Biochemist: One leucine stands out on the target, the Holliday junction resolvase RuvC from the Patescibacteria group: all three strands of our minibinder meet it.

Target: MYQTTRVLAIDPGFGRCGVAILNRENNTDTLVYSSCVVTRSSDSFPARLKTVTDAVTELADRFSPSLIALERLYLSTNQKTAMQVAEVRGALISLAVNRGIPMVEYTPLQVKIAITGYGKSGKREVARMISLLVSLPPKKGRLDDEYDAIAIALTALASYRLK

Starting binder: MKEYPIKITLTVKKKKDQEGEPVYVAIVIFEPADPDDEDIPYRKRYALSDDLKEVIKKGLKNIKDLIDEFEEELKQ

Structure prediction before any mutation:
Amino acid sequence: MYQTTRVLAIDPGFGRCGVAILNRENNTDTLVYSSCVVTRSSDSFPARLKTVTDAVTELADRFSPSLIALERLYLSTNQKTAMQVAEVRGALISLAVNRGIPMVEYTPLQVKIAITGYGKSGKREVARMISLLVSLPPKKGRLDDEYDAIAIALTALASYRLK
Amino acid sequence: MKEYPIKITLTVKKKKDQEGEPVYVAIVIFEPADPDDEDIPYRKRYALSDDLKEVIKKGLKNIKDLIDEFEEELKQ
């Protein structure tokens, strides 16, 4: 029995939150959707959080992913930014649990190793590999956060075992 | 005697990058030989190079790294 694994990957951020949806079918990975959720700096934190969670909810409803992948939070020198990202992550984790969708996490190092084979690779090398691994539709001004979400999705597909 | 039936494949594909330049991508798959075996993980790794010998060497390094990771998991 062959299964299609559809992963919704999220690069959790507060001002910008990258999202990507990839399918794996017969060891072939295809990009289904990618974007970056951008919030207004003039909005309150609860309103910005709602913008992110509403966008992810809409994607989960529309695409019915069987797996959610997040980048794991690591220590930051900016305590305020780290706490806001942790709150976004908490909301996304709750979203996955409430929907019964299994969830996986990867560090930035794990993502780089999975995509390029080298933990010290830069964003340009990661983006280059992404363009070789999946077909990217033409898009003006694609943000780094969007590439990061695609990389998280590819890492999940490279590590997740379909039961 | 405990066995770990593992299947490892290394595939090299010649592709063109965004600038149209030729490049080689190495794809390693480390997986259980029996797809129902839950003791052996599924892992996939990529590498690239504009030189065929170098991408194969990177693929072999990925295989070694995956074997090392599996061995560490067994110790836990």

Structural biologist: That is the target's L132. The structures here are models, and every effect on binding is a computed estimate, untested by experiment.

Biochemist: Would one expect candidate E38G/Y46S to bind less well than the starting design?

Structural biologist: No, comparable binding is predicted. Binder E38 only grazes target R161, so glycine gives up little. Serine at 46 loses the tyrosine's contacts with target A114 and I115 but still reaches M129 and L133. The start remains the working design.

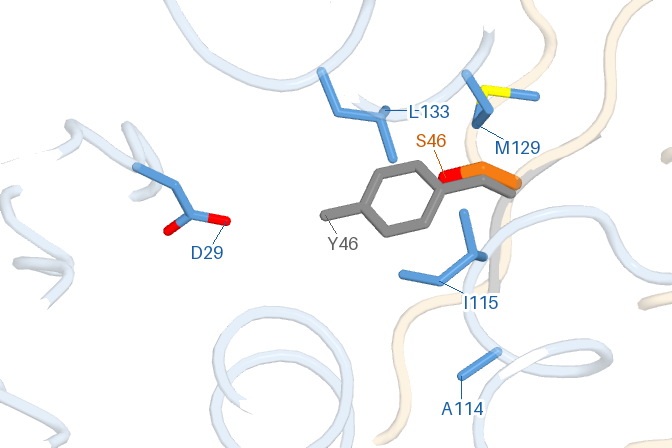
Y46S near target A114, I115, M129 and L133, with the old side chain gray, the new one orange and target residues blue. Dashes in these pictures mark polar contacts in a single prediction; a bond that most other predictions lack is treated as absent in the text.

Biochemist: How does Q18F/L48M alter recognition of the target?

Structural biologist: Predicted recognition improves. In the binder's loop, Q18 hardly meets target S131, whereas phenylalanine lies against A127, R128 and S131. On the third strand, flexible M48 keeps leucine's contacts with target R128, M129 and L132 and adds E125. Either could help by covering more helix surface. This becomes the working design.

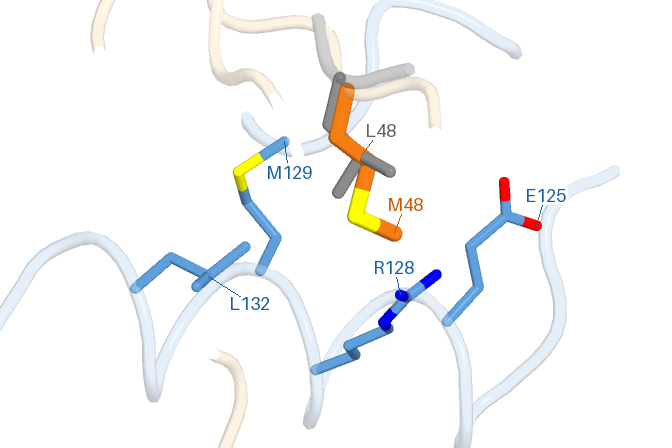
L48M beside target E125, R128, M129 and L132.

Biochemist: Weaker or stronger with K15Y/K44L?

Structural biologist: Much weaker, by prediction. Binder Y15 still touches target L132 but loses lysine's hydrogen bond to its backbone. Binder L44 removes a positive charge near target R24, yet offers that arginine no polar partner. Either may be costly, and neither is kept.

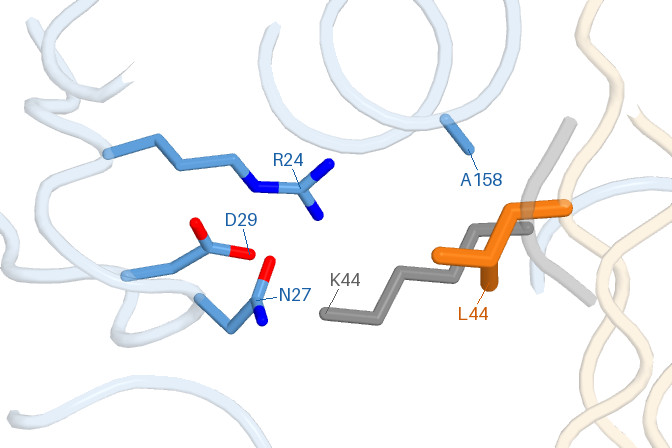
K44L near target R24, N27, D29 and A158.

Biochemist: Say what I40E/M48W does to the interaction.

Structural biologist: It is predicted to loosen it severely, and the binder finds no reliable placement. Its I40 backbone bond to target R161 and its M48 packing can no longer be traced. Tryptophan may be too bulky, but the glutamate could also be responsible. Both are dropped.

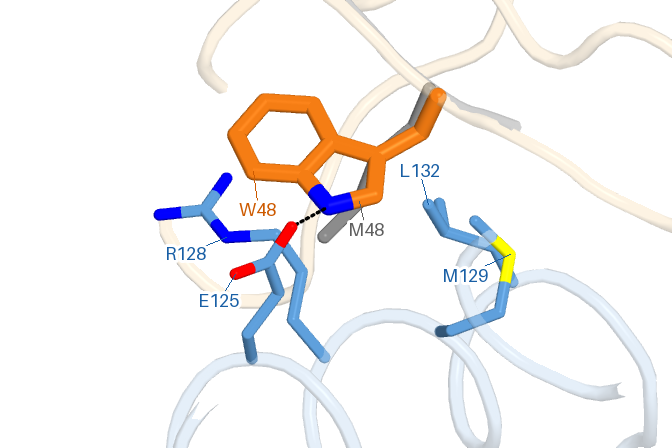
M48W with target E125, R128, M129 and L132.

Biochemist: Would one expect E19P/K44R to bind less well?

Structural biologist: No, similar binding is expected. Proline removes the binder's salt bridge to target R124. Arginine at 44 hydrogen-bonds to target N27 but still puts positive charge beside R24. Gains and losses may cancel, and the working design stays.

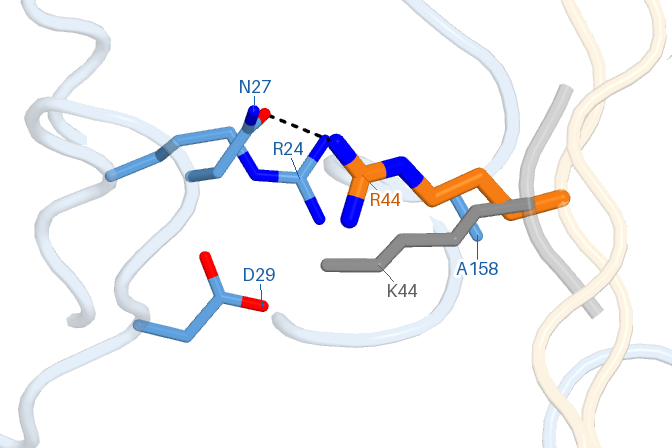
K44R near target R24, N27 and A158.

Biochemist: How does M48N alone affect recognition?

Structural biologist: It worsens in the model. The shorter, polar asparagine touches target M129 and L132 but no longer reaches E125 or R128. That suggests this spot prefers a longer, nonpolar side chain, so methionine stays.

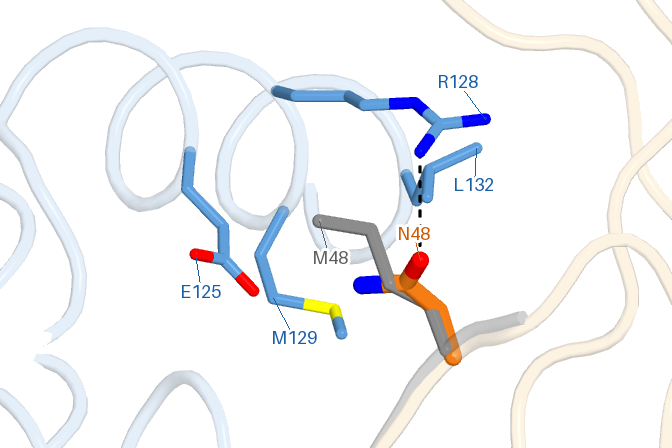
M48N facing target E125, R128, M129 and L132.

Biochemist: E38L/M48H: weaker or stronger?

Structural biologist: Weaker, the prediction says. Binder H48 retains only target M129, again shrinking methionine's footprint. Leucine at 38 also gives up contacts that glutamate makes in this design, a backbone bond to target R161 and a salt bridge to K163. We keep neither.

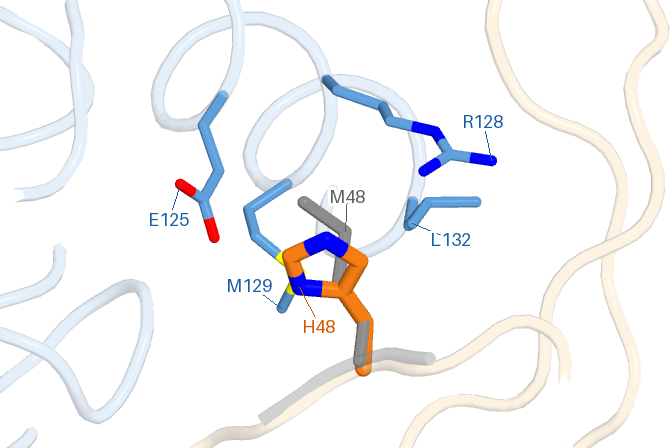
M48H beside target E125, R128, M129 and L132.

Biochemist: Tell me what F18E/E38D does to the interaction.

Structural biologist: Nothing notable; the modelled interaction holds. Binder E18 merely brushes target S131, and D38 has no lasting contact. Those losses don't explain the tie, but it hints that M48 matters more than F18 in their earlier joint gain. The working design stands.

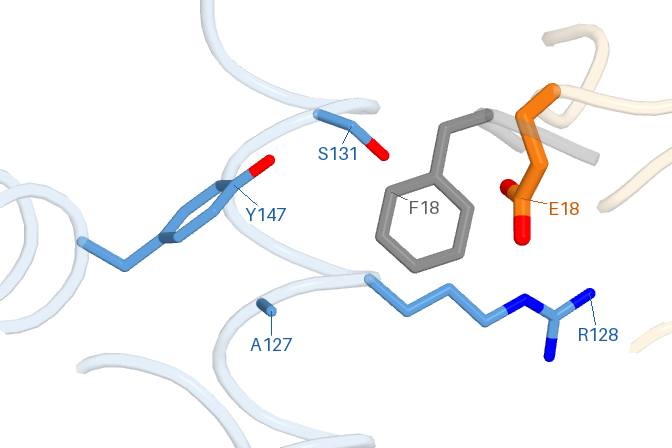
F18E near target A127, R128 and S131.

Biochemist: Would one expect poorer binding from P41E/R45Y?

Structural biologist: Yes, weaker binding is predicted. Binder E41 rests against target R161, which proline scarcely reaches. But tyrosine at 45 loses arginine's packing on target I113, and neighbouring binder Y46 loses its backbone bond to G117. The strand may sit less well, and both changes are discarded.

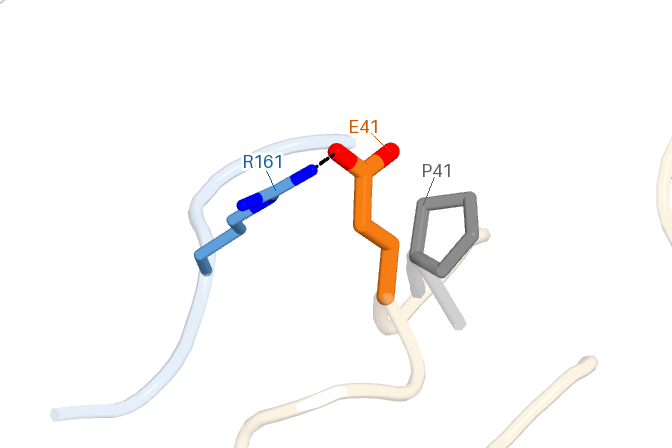
P41E beside target R161.

Biochemist: What happens to recognition with K44Q?

Structural biologist: It is predicted to improve. Lysine sets like charge beside target R24, whereas neutral glutamine hydrogen-bonds to it, keeping the backbone pairing with A158. Swapping repulsion for a polar partner probably explains the gain. Q44 joins the working design.

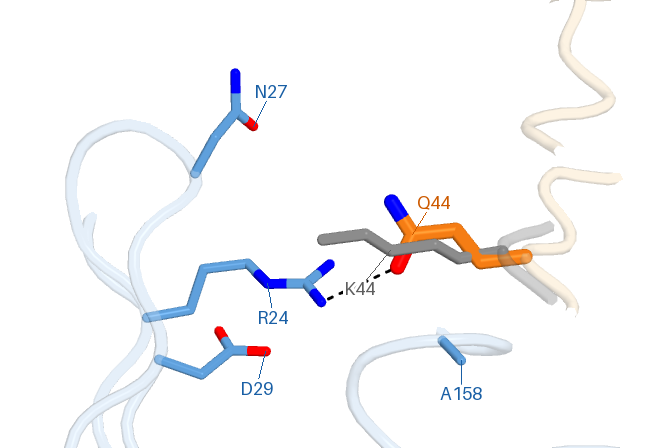
K44Q near target R24 and A158.

Biochemist: Is E73S weaker or stronger?

Structural biologist: Neither, as computed. This position on the binder's helix makes no stable target contact as glutamate or serine, so E73 stays.

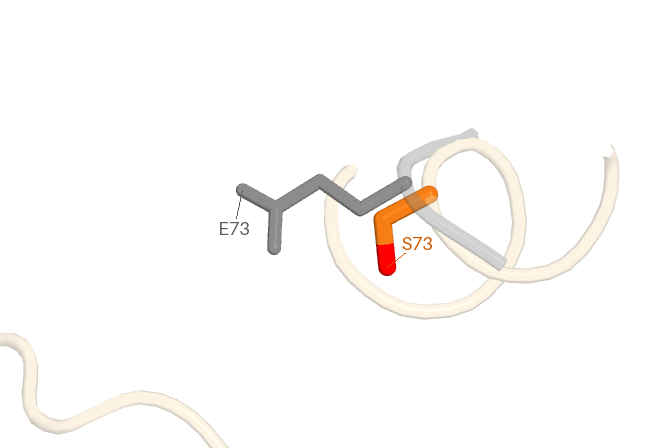
E73S, with no target residue close enough to draw.

Biochemist: Say what V23L/E38P does to the interaction.

Structural biologist: The predicted interaction holds steady. On the binder's second strand, leucine covers target R128 and L132 just as valine does, and proline at 38 forfeits only a glancing contact with R161. Neither is adopted.

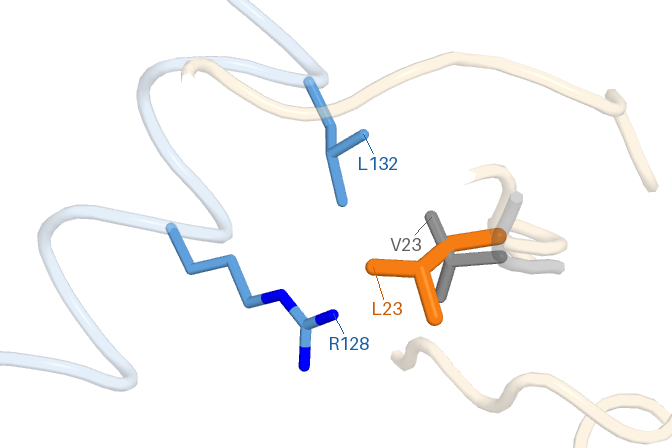
V23L against target R128 and L132.

Biochemist: Should we expect Y42K/R43E to bind less well?

Structural biologist: Yes, the predicted binding is weaker. Binder E43 gains a salt bridge to target R161, but lysine at 42 only skims A158, where the tyrosine ring rests. Binder R45 also leaves target I113. The lost packing may outweigh the charge pair, so the working design stays.

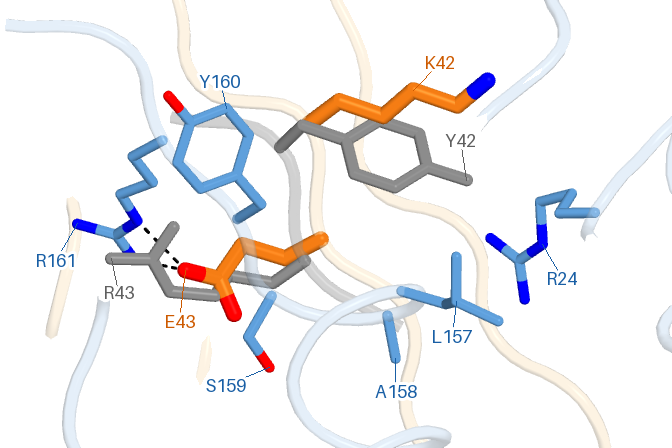
Y42K and R43E near target A158, S159, Y160 and R161.

Biochemist: How does D37N alter recognition?

Structural biologist: It is unchanged in the prediction. The binder loop loses a backbone hydrogen bond to target R161, apparently a dispensable one. D37 remains.

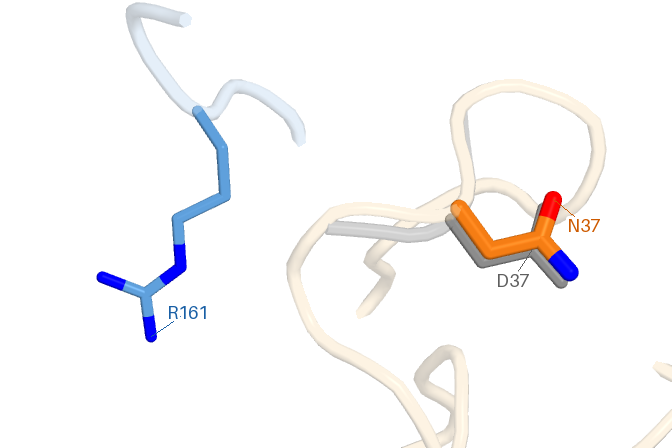
D37N near target R161.

Biochemist: Weaker or stronger with K15N/K16Y/V23H/E38M?

Structural biologist: Stronger, as modelled. Binder N15 keeps the hydrogen bond to target L132's backbone, and H23 still covers R128 and L132. Binder Y16 remains peripheral, M38 touches target K163, and binder E19 gains salt bridges to R124 and R128. Removing lysines near this basic patch may help, though no single change can be credited. All enter the working design.

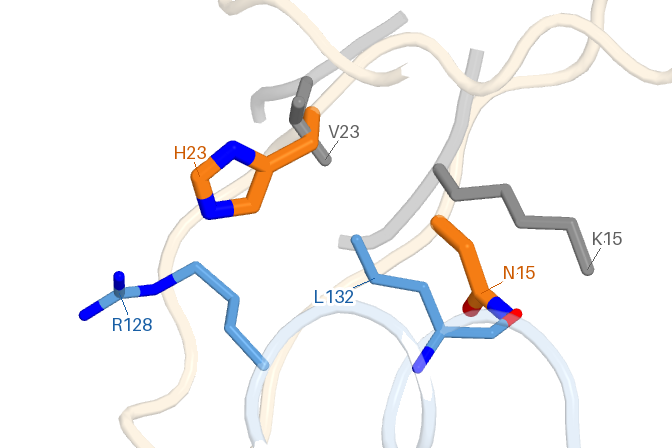
V23H and K15N near target R128 and L132.

Biochemist: Tell me what M38S/Q44E does to the interaction.

Structural biologist: It is predicted to tighten it. Binder S38 gives up methionine's contact with target K163, while E44 turns glutamine's hydrogen bond into salt bridges with target R24 and R161. Charge complementarity is the likely reason, although glutamate isn't tried alone. Both carry forward.

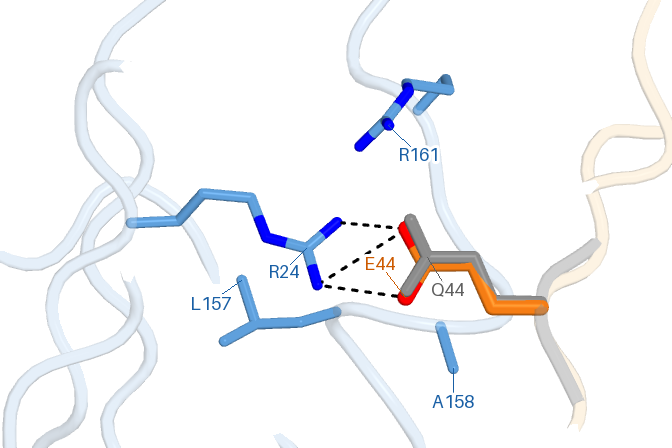
Q44E near target R24, A158 and R161.

Biochemist: Is Y42F predicted to bind less well?

Structural biologist: No, comparable binding is expected. Phenylalanine loses the hydrogen bond to target R161 but still lies against A158 and R161, suggesting that the ring matters more than the hydroxyl. We keep tyrosine.

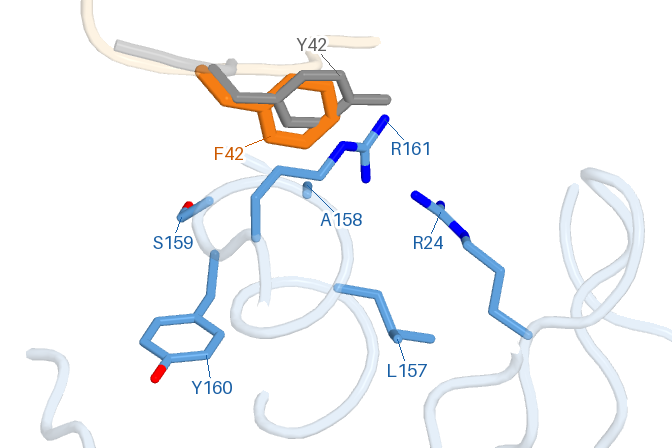
Y42F beside target A158 and R161.

Biochemist: How does V25P/A47Q affect recognition?

Structural biologist: Predicted recognition worsens sharply. Binder P25 still touches target L132, and position 47 stays marginal near M129, but binder R45 and Y46 lose packing on target G117 and A114. Proline lacks a backbone NH and may distort the binder's sheet, though the contacts don't establish that. Both are dropped.

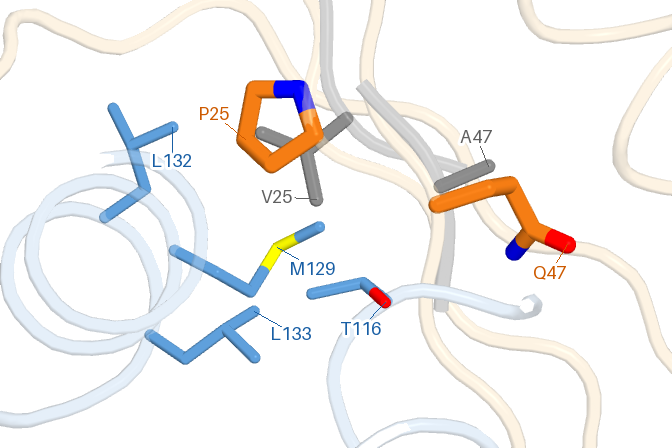
V25P and A47Q near target T116, M129, L132 and L133.

Biochemist: E19W/E44V: weaker or stronger?

Structural biologist: Far weaker, by prediction. Binder W19 loses the salt bridge to target R128, and V44 loses those to R24 and R161 while still pairing with A158. Since proline at 19 is tolerated in an earlier candidate, I suspect position 44 more. Neither is kept.

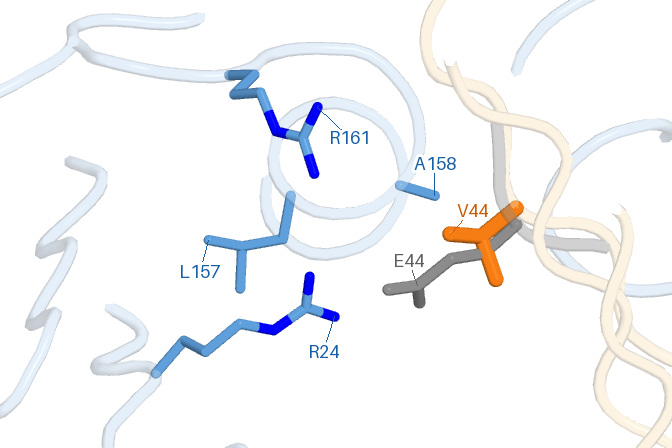
E44V near target R24, A158 and R161.

Biochemist: Which design comes out best overall?

Structural biologist: The one carrying K15N/K16Y/Q18F/V23H/E38S/K44E/L48M, with a confidently modelled interface and far better predicted binding than the start.

Its sequence: MKEYPIKITLTVKKNYDFEGEPHYVAIVIFEPADPDDSDIPYRERYAMSDDLKEVIKKGLKNIKDLIDEFEEELKQ

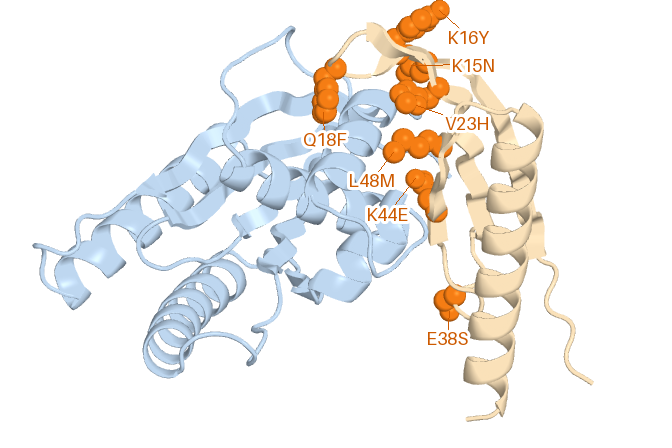
The whole final complex, with the target pale blue, the binder pale orange and side chains that differ from the start as orange spheres.

Biochemist: So what does this target want from a binder?

Structural biologist: The predictions favor a well-seated third strand. Binder position 44 pairs with target A158's backbone and suits glutamine or, apparently better, glutamate facing the arginines. Position 48 suits long, nonpolar methionine across target E125, R128, M129 and L132. Around them, the favored design has a ring at 42, R45 on target I113, and a hydrogen-bond donor at 15 with H23 and V25 around target L132. Binder Y46 and F18 add packing but seem more replaceable, while 37, 38 and 73 appear to matter little.

The predictions argue against positive charge at 44 and shorter polar residues at 48. With less certainty, because the changes come in pairs, they also disfavor aliphatic residues at 44, tryptophan at 48 and proline within the second strand.